Interviewer: The target is a PqqD family protein from the Terrabacteria group, and the site spans a strand, nearby loops and helices. Our binder is a nanobody, numbered sequentially rather than by an antibody scheme.

Target: MRVKQGFVMREVAGVGVVIATGEASKAFHGMIKLNDTGQLIWRGLEEDLSVDEIVERMVSTYDVDPETARADVEEFLAKAREANLLDE

Starting binder: QVQLQESGGGLVQAGGSLRLSCTVSGRDASKLDLGWFRQAAGKGREFVAAMTAGGSMLYHTDSVKGRFTISKDSAKNTMYLQMNSLKPEDTAVYYCAHIINLRGVGRPENYANWGQGTQVTVSS

This is the structural model for those sequences.
Amino acid sequence: MRVKQGFVMREVAGVGVVIATGEASKAFHGMIKLNDTGQLIWRGLEEDLSVDEIVERMVSTYDVDPETARADVEEFLAKAREANLLDE
Amino acid sequence: QVQLQESGGGLVQAGGSLRLSCTVSGRDASKLDLGWFRQAAGKGREFVAAMTAGGSMLYHTDSVKGRFTISKDSAKNTMYLQMNSLKPEDTAVYYCAHIINLRGVGRPENYANWGQGTQVTVSS
Repeated sequence: MRVKQGFVMREVAGVGVVIATGEASKAFHGMIKLNDTGQLIWRGLEEDLSVDEIVERMVSTYDVDPETARADVEEFLAKAREANLLDE
Repeated sequence: QVQLQESGGGLVQAGGSLRLSCTVSGRDASKLDLGWFRQAAGKGREFVAAMTAGGSMLYHTDSVKGRFTISKDSAKNTMYLQMNSLKPEDTAVYYCAHIINLRGVGRPENYANWGQGTQVTVSS
């Protein structure tokens, strides 16, 4: 599971902003700002990490239990999939 | 069922700020994907901003880049649109609505439970 080609994240003033480039820009007109957890998940997808690996990063980065971290990751992925941002 | 009510509109000078509120009843706003549209006189509804239920993704149209911020206060069951550096072209009726399909966040047909709207007028 990975982010679709043409969607890239840039850090702008400490905030992750997803921008559509190339062919992806034809389907999307605007920008998506990601909160801290969203940025961490997006980075993991760019690195081709598994869900388990992303969850481990969340636990090591935040004071959060693994079940809460997994729920957050899965919710982000469900929203990203629904928004057509993922390559499946 | 879910009901949405906008408030906070008014008359403001160019360069000024307003904060719009979208109060949610019937459901928990923290569980809803919500968005803002606006409609200027004689035009169709234009997408402004949206946010996912958990707040992990915030969408903004290019024309409000850097000037508008969308947020949510779960304790008050309310979504906000903070509008800064307002311009006369921001004059419109602003609506909030529930997003039912994130694949087309900029398309009004992917929204439901529209509020009544609140008028924002920006004078020069």

How do they meet?

Designer: Every structure and outcome here is computed, not measured. The binder's CDR2 pairs backbone to backbone with the target's stretch from Met31 to Asn35, while CDR1 and CDR3 meet the target helix around Lys79.

Interviewer: What does L102W do in CDR3?

Designer: It brings a predicted loss. Binder Leu102 rests against target Lys79, Glu82 and Ala83; with tryptophan, the nanobody has no reliable placement, so the cause is unclear.

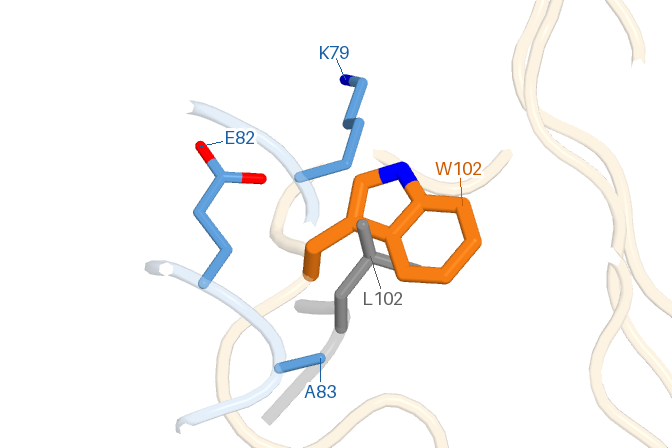
L102W beside target Lys79, Glu82 and Ala83, with the old side chain gray, the new orange and target residues blue. The close-ups each come from a single predicted structure, whose polar contacts are dashed; the description keeps to bonds found in a majority of the models.

Interviewer: And I100M/L102I/R103H?

Designer: Computed binding goes down sharply. These CDR3 changes replace residues near target Lys79 through Asn84, and no dependable pose emerges. The starting design remains the incumbent.

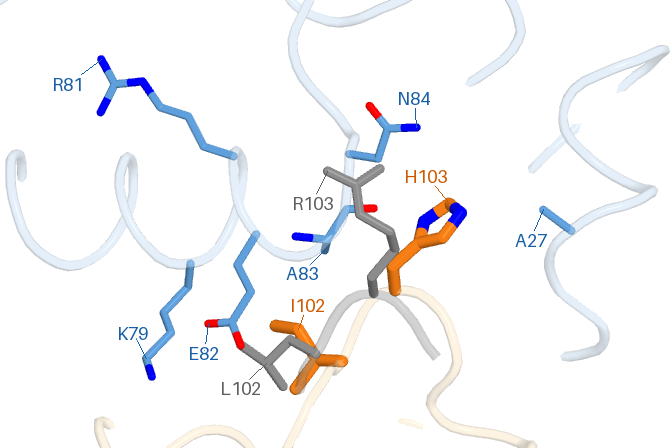
L102I and R103H near target Lys79, Glu82 and Asn84.

Interviewer: What about S56A/L58Q/L102W?

Designer: A large predicted gain makes this the incumbent. Binder positions 56 and 58 keep their backbone hydrogen bonds to target Asn35 and Lys33, and Trp102 covers leucine's patch. Since L102W alone hurts, the CDR2 changes seem to matter, though these contacts don't reveal why.

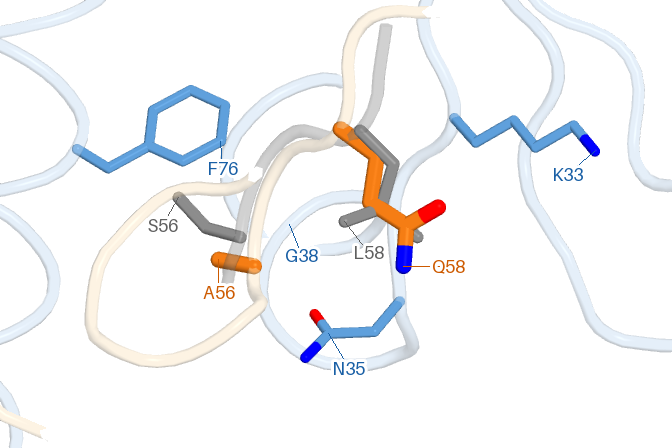
S56A and L58Q with target Lys33, Asn35 and Phe76.

Interviewer: From there, M57L/Q58P/W102L?

Designer: It is far less likely to bind, by the model, and cannot be placed reliably. Proline lacks a backbone amide hydrogen and may disrupt pairing with target Lys33, but that change isn't isolated.

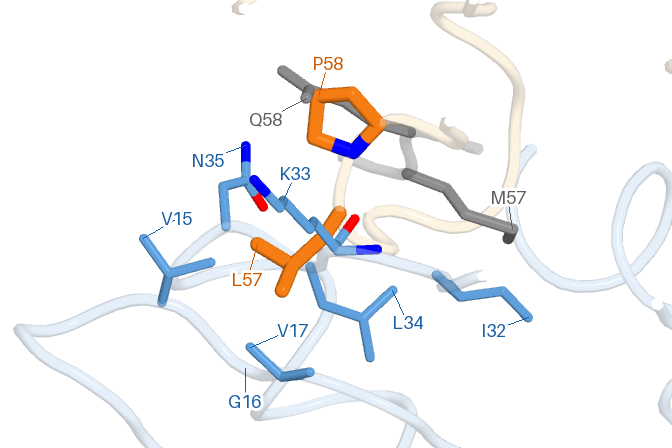
M57L and Q58P, overlaid on the earlier pose, near target Ile32, Lys33 and Leu34.

Interviewer: How does T52D/M57W/W102H fare?

Designer: It is predicted to bind much worse, with an uncertain pose. The binder's flexible Met57 nestles among target Ile32, Leu34 and Phe76, where rigid tryptophan may not fit. The other changes could also contribute.

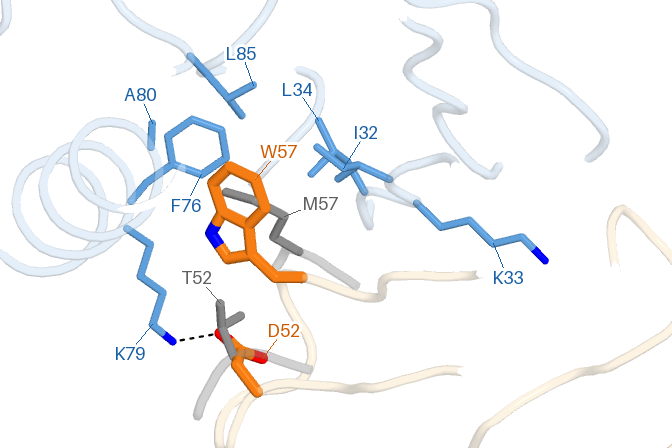
M57W and T52D with target Ile32, Phe76 and Lys79.

Interviewer: And A56Y/Q58P/W102L?

Designer: The predicted loss is large, and no convincing complex forms. Both CDR2 changes affect residues paired with the target backbone, so proline is again one suspect.

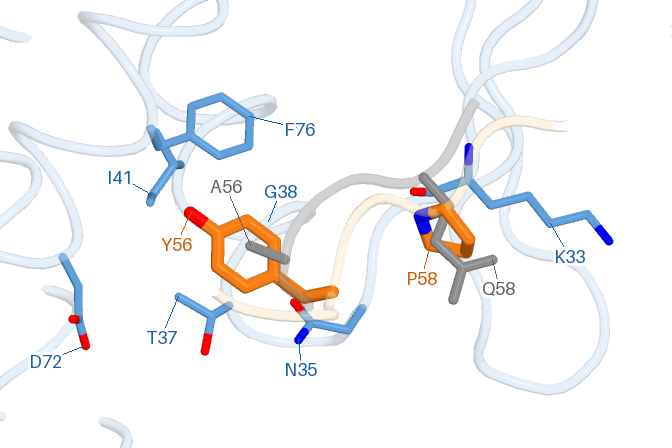
A56Y and Q58P, overlaid on the earlier pose, near target Lys33, Asn35 and Phe76.

Interviewer: What happens with A53D/A56Y/M57F?

Designer: Computed binding falls steeply. Binder Tyr56 hydrogen-bonds to target Glu75 and binder Phe57 reaches more hydrophobic surface, but binder Gly55 loses its bond to target Asn35. The rings may displace the loop, or Glu75 may repel the new aspartate.

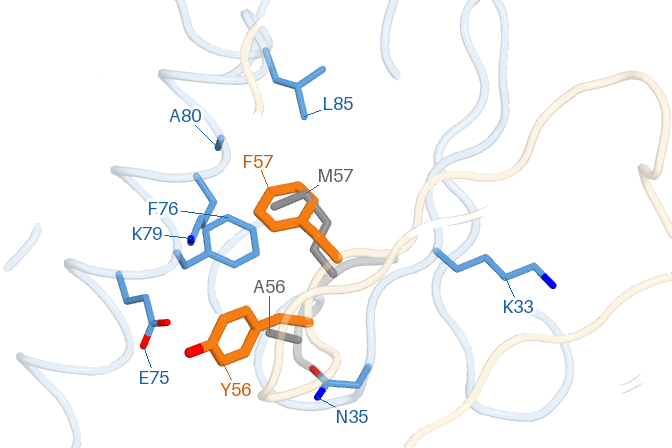
M57F and A56Y with target Asn35, Glu75 and Phe76.

Interviewer: And G54K/Y59R/R103E?

Designer: This variant is predicted to bind far worse, despite a salt bridge from binder Lys54 to target Asp72. Binder Arg59 brings charge against the target's hydrophobic Phe28 and Ile32, and binder Glu103 meets the like charge of target Glu82. Either could be costly.

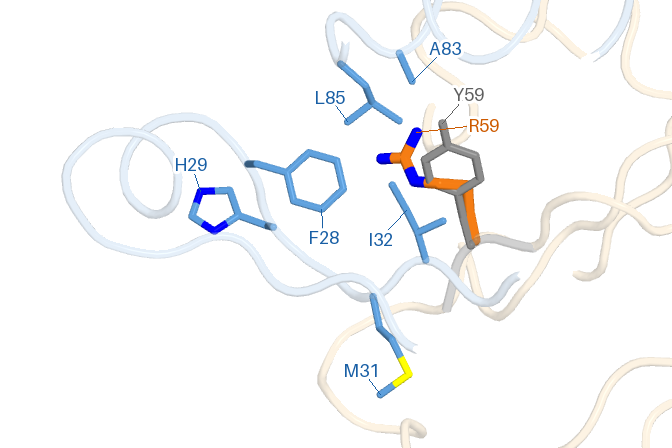
Y59R beside target Phe28 and Ile32.

Interviewer: What about G54N alone?

Designer: Computed binding is essentially unchanged, so the incumbent stays. Like glycine, asparagine only grazes target Asn35 and Glu75, and now Asp72 too.

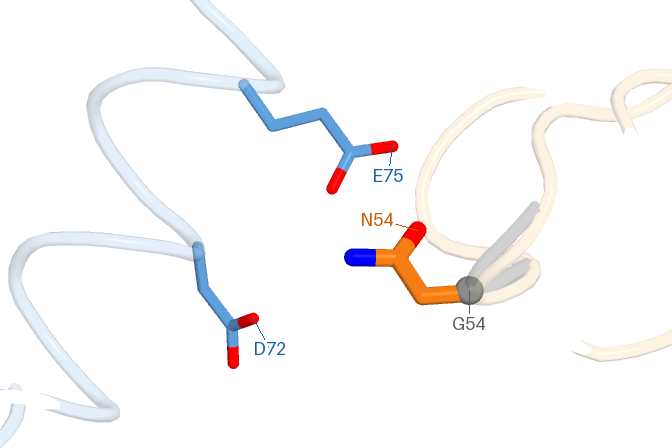
G54N near target Asp72 and Glu75.

Interviewer: And D33Q/G54A/W102D?

Designer: That gives a large predicted loss. The salt bridge to target Lys79 moves from binder position 33 to 102, and tryptophan's packing on the helix disappears. New contacts from binder Ala54 to target Asp72 and Glu75 apparently don't compensate.

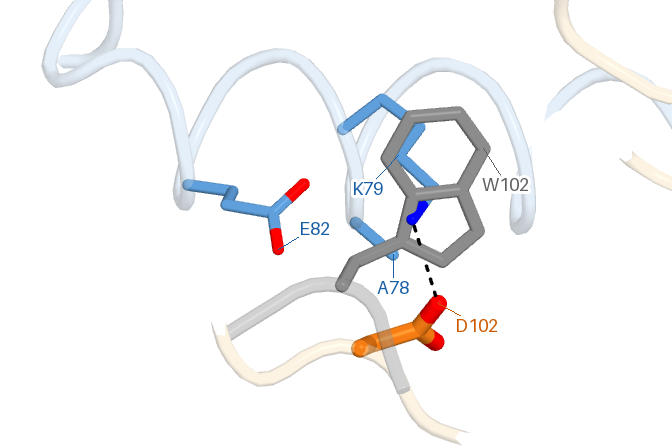
W102D near target Lys79 and Glu82, with the old binder overlaid on the new pose.

Interviewer: How about D33N/G54I/Y59N?

Designer: By the model, it is much less likely to bind, and its placement is unresolved. It removes the charge facing target Lys79 and the ring against target Phe28, while adding bulk to the loop; their effects can't be separated.

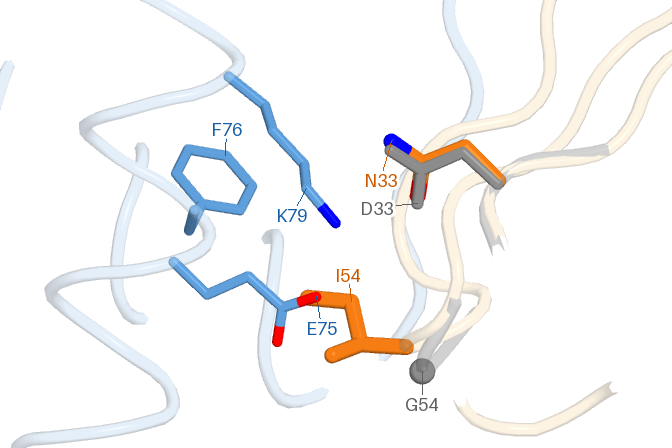
G54I and D33N, overlaid on the earlier pose, near target Glu75 and Lys79.

Interviewer: And K31S/G54N/I100L?

Designer: Computed binding goes up, making this the incumbent. Binder positions 31 and 100 make no lasting target contact before or after, and G54N alone is neutral. Binder Trp102 gains a backbone hydrogen bond to target Glu82, so the effect may be indirect, through loop shape.

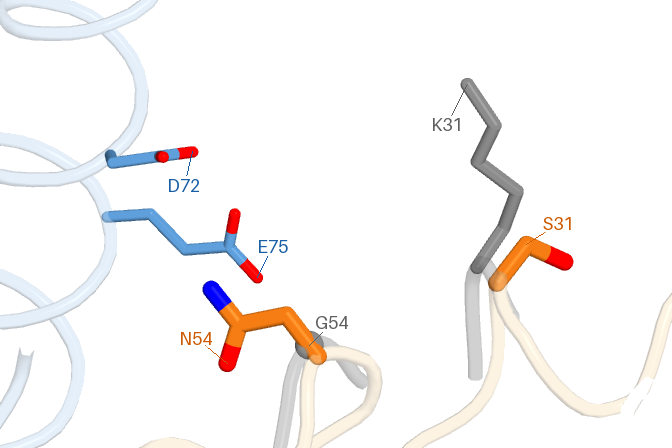
G54N and K31S with target Asp72 and Glu75.

Interviewer: What does A56F do?

Designer: It is predicted to bind better and is carried forward. Binder Phe56 keeps the backbone bond to target Asn35 and adds packing against target Thr37, Ile41, Asp72 and Phe76. The ring probably fills space that alanine leaves empty. Tyrosine appears here only alongside other changes, so those losses don't rule out a ring.

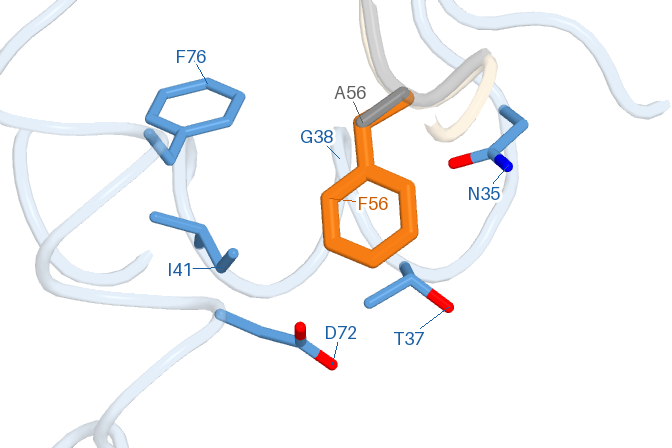
A56F among target Thr37, Ile41, Asp72 and Phe76.

Interviewer: And Y59L?

Designer: The result is a predicted loss. Leucine still touches target Phe28 and Ile32 but no longer reaches Leu85, and binder Met57 loses hydrophobic contacts too. Tyrosine's broader ring may support this whole cluster.

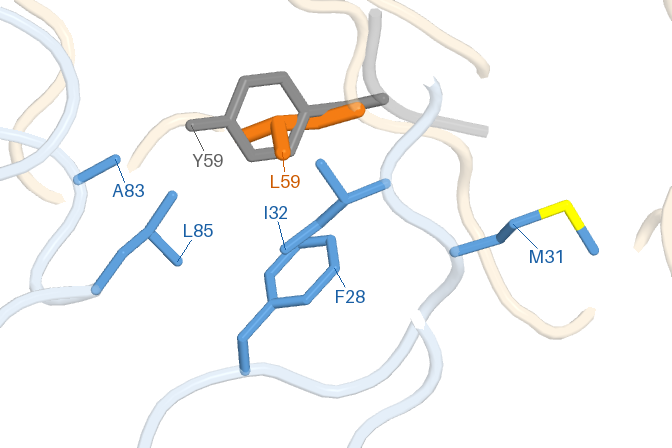
Y59L with target Phe28, Ile32 and Leu85.

Interviewer: What about G55L/Q58A/Y59S?

Designer: Computed binding drops heavily, leaving no trustworthy pose. Serine removes that same ring, and leucine may strain the turn where binder Gly55 bonds to target Asn35.

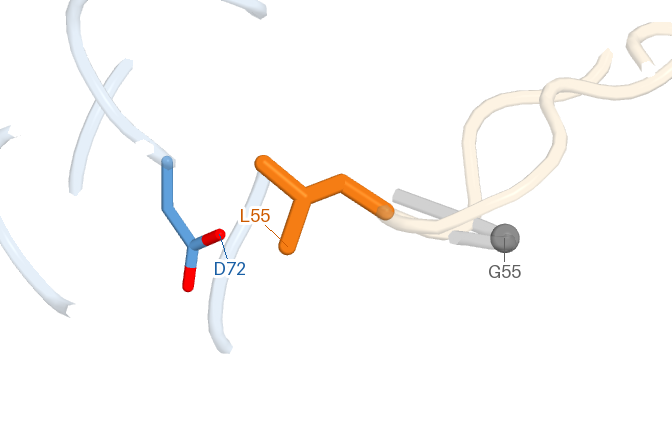
G55L, overlaid on the earlier pose, near target Asp72.

Interviewer: And R103T?

Designer: It is predicted to bind about equally well, and the incumbent stays. The salt bridge to target Glu82 goes, while binder Val105 gains contact with target Ala83. That bridge seems dispensable.

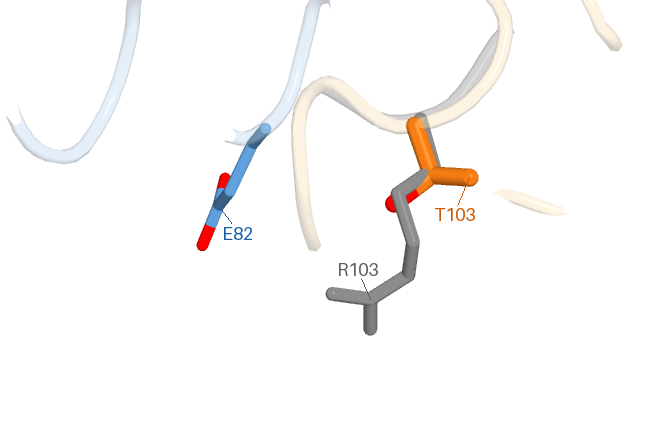
R103T beside target Glu82.

Interviewer: How does N54G/Q58E/W102L fare?

Designer: It is far less likely to bind, by the model. The backbone bonds survive and leucine touches the same helix residues, but binder Phe56 and Met57 lose target Ile41 and Trp42, respectively. Looser packing may contribute, though no single change can be blamed.

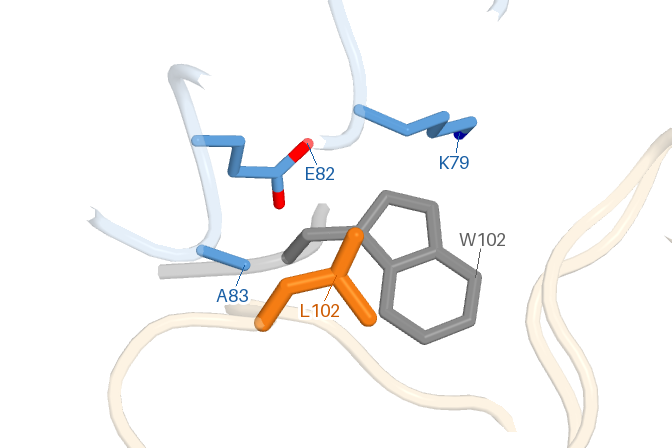
W102L against target Lys79, Glu82 and Ala83.

Interviewer: And D33W/G55D/N101Y?

Designer: It shows a large predicted loss, without a reliable placement. Removing the salt bridge to target Lys79, replacing the flexible binder Gly55 or adding bulk near target Glu82 could each play a part.

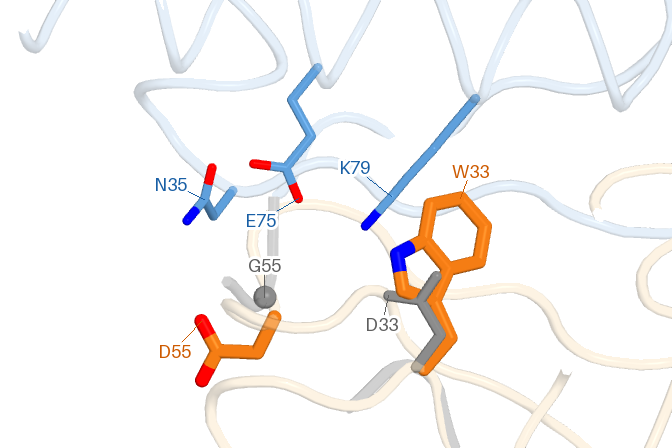
D33W and G55D, overlaid on the earlier pose, near target Asn35, Glu75 and Lys79.

Interviewer: Which design comes out best overall?

Designer: The one carrying K31S/G54N/S56F/L58Q/I100L/L102W, predicted to bind far better than the start, with a confidently modelled interface.

Final binder: QVQLQESGGGLVQAGGSLRLSCTVSGRDASSLDLGWFRQAAGKGREFVAAMTANGFMQYHTDSVKGRFTISKDSAKNTMYLQMNSLKPEDTAVYYCAHILNWRGVGRPENYANWGQGTQVTVSS

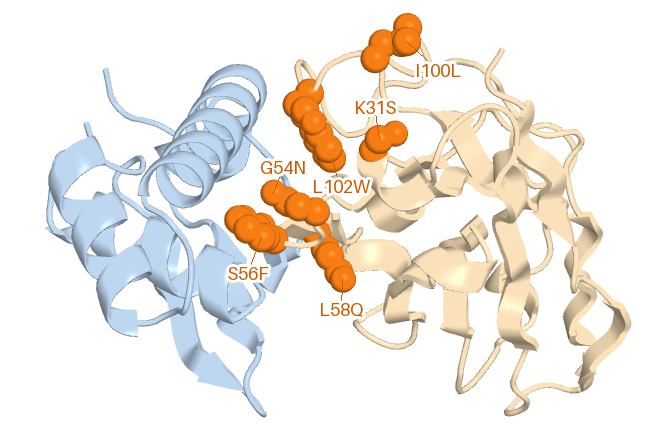
The final complex, target pale blue and binder pale orange, with side chains that differ from the start as orange spheres.

Interviewer: What does this target want from a binder?

Designer: The predictions favor backbone pairing between binder positions 55 to 60 and target Met31, Lys33 and Asn35, backed by hydrophobic packing. Single changes support binder Phe56 against the helices and Tyr59 against target Phe28, Ile32 and Leu85.

Combined changes more tentatively favor the binder's flexible Met57 in the hydrophobic patch, small Gly55, neutral Gln58 and acidic Asp33 opposite target Lys79. Binder Trp102 covers the helix in the best design, yet is unfavorable on its own in the starting one. Binder position 54 tolerates asparagine, and 103 threonine.

The predictions disfavor variants with proline at binder position 58, rings at 57, no ring at 59 or no charge at 33, and a new salt bridge is no assurance of a predicted gain.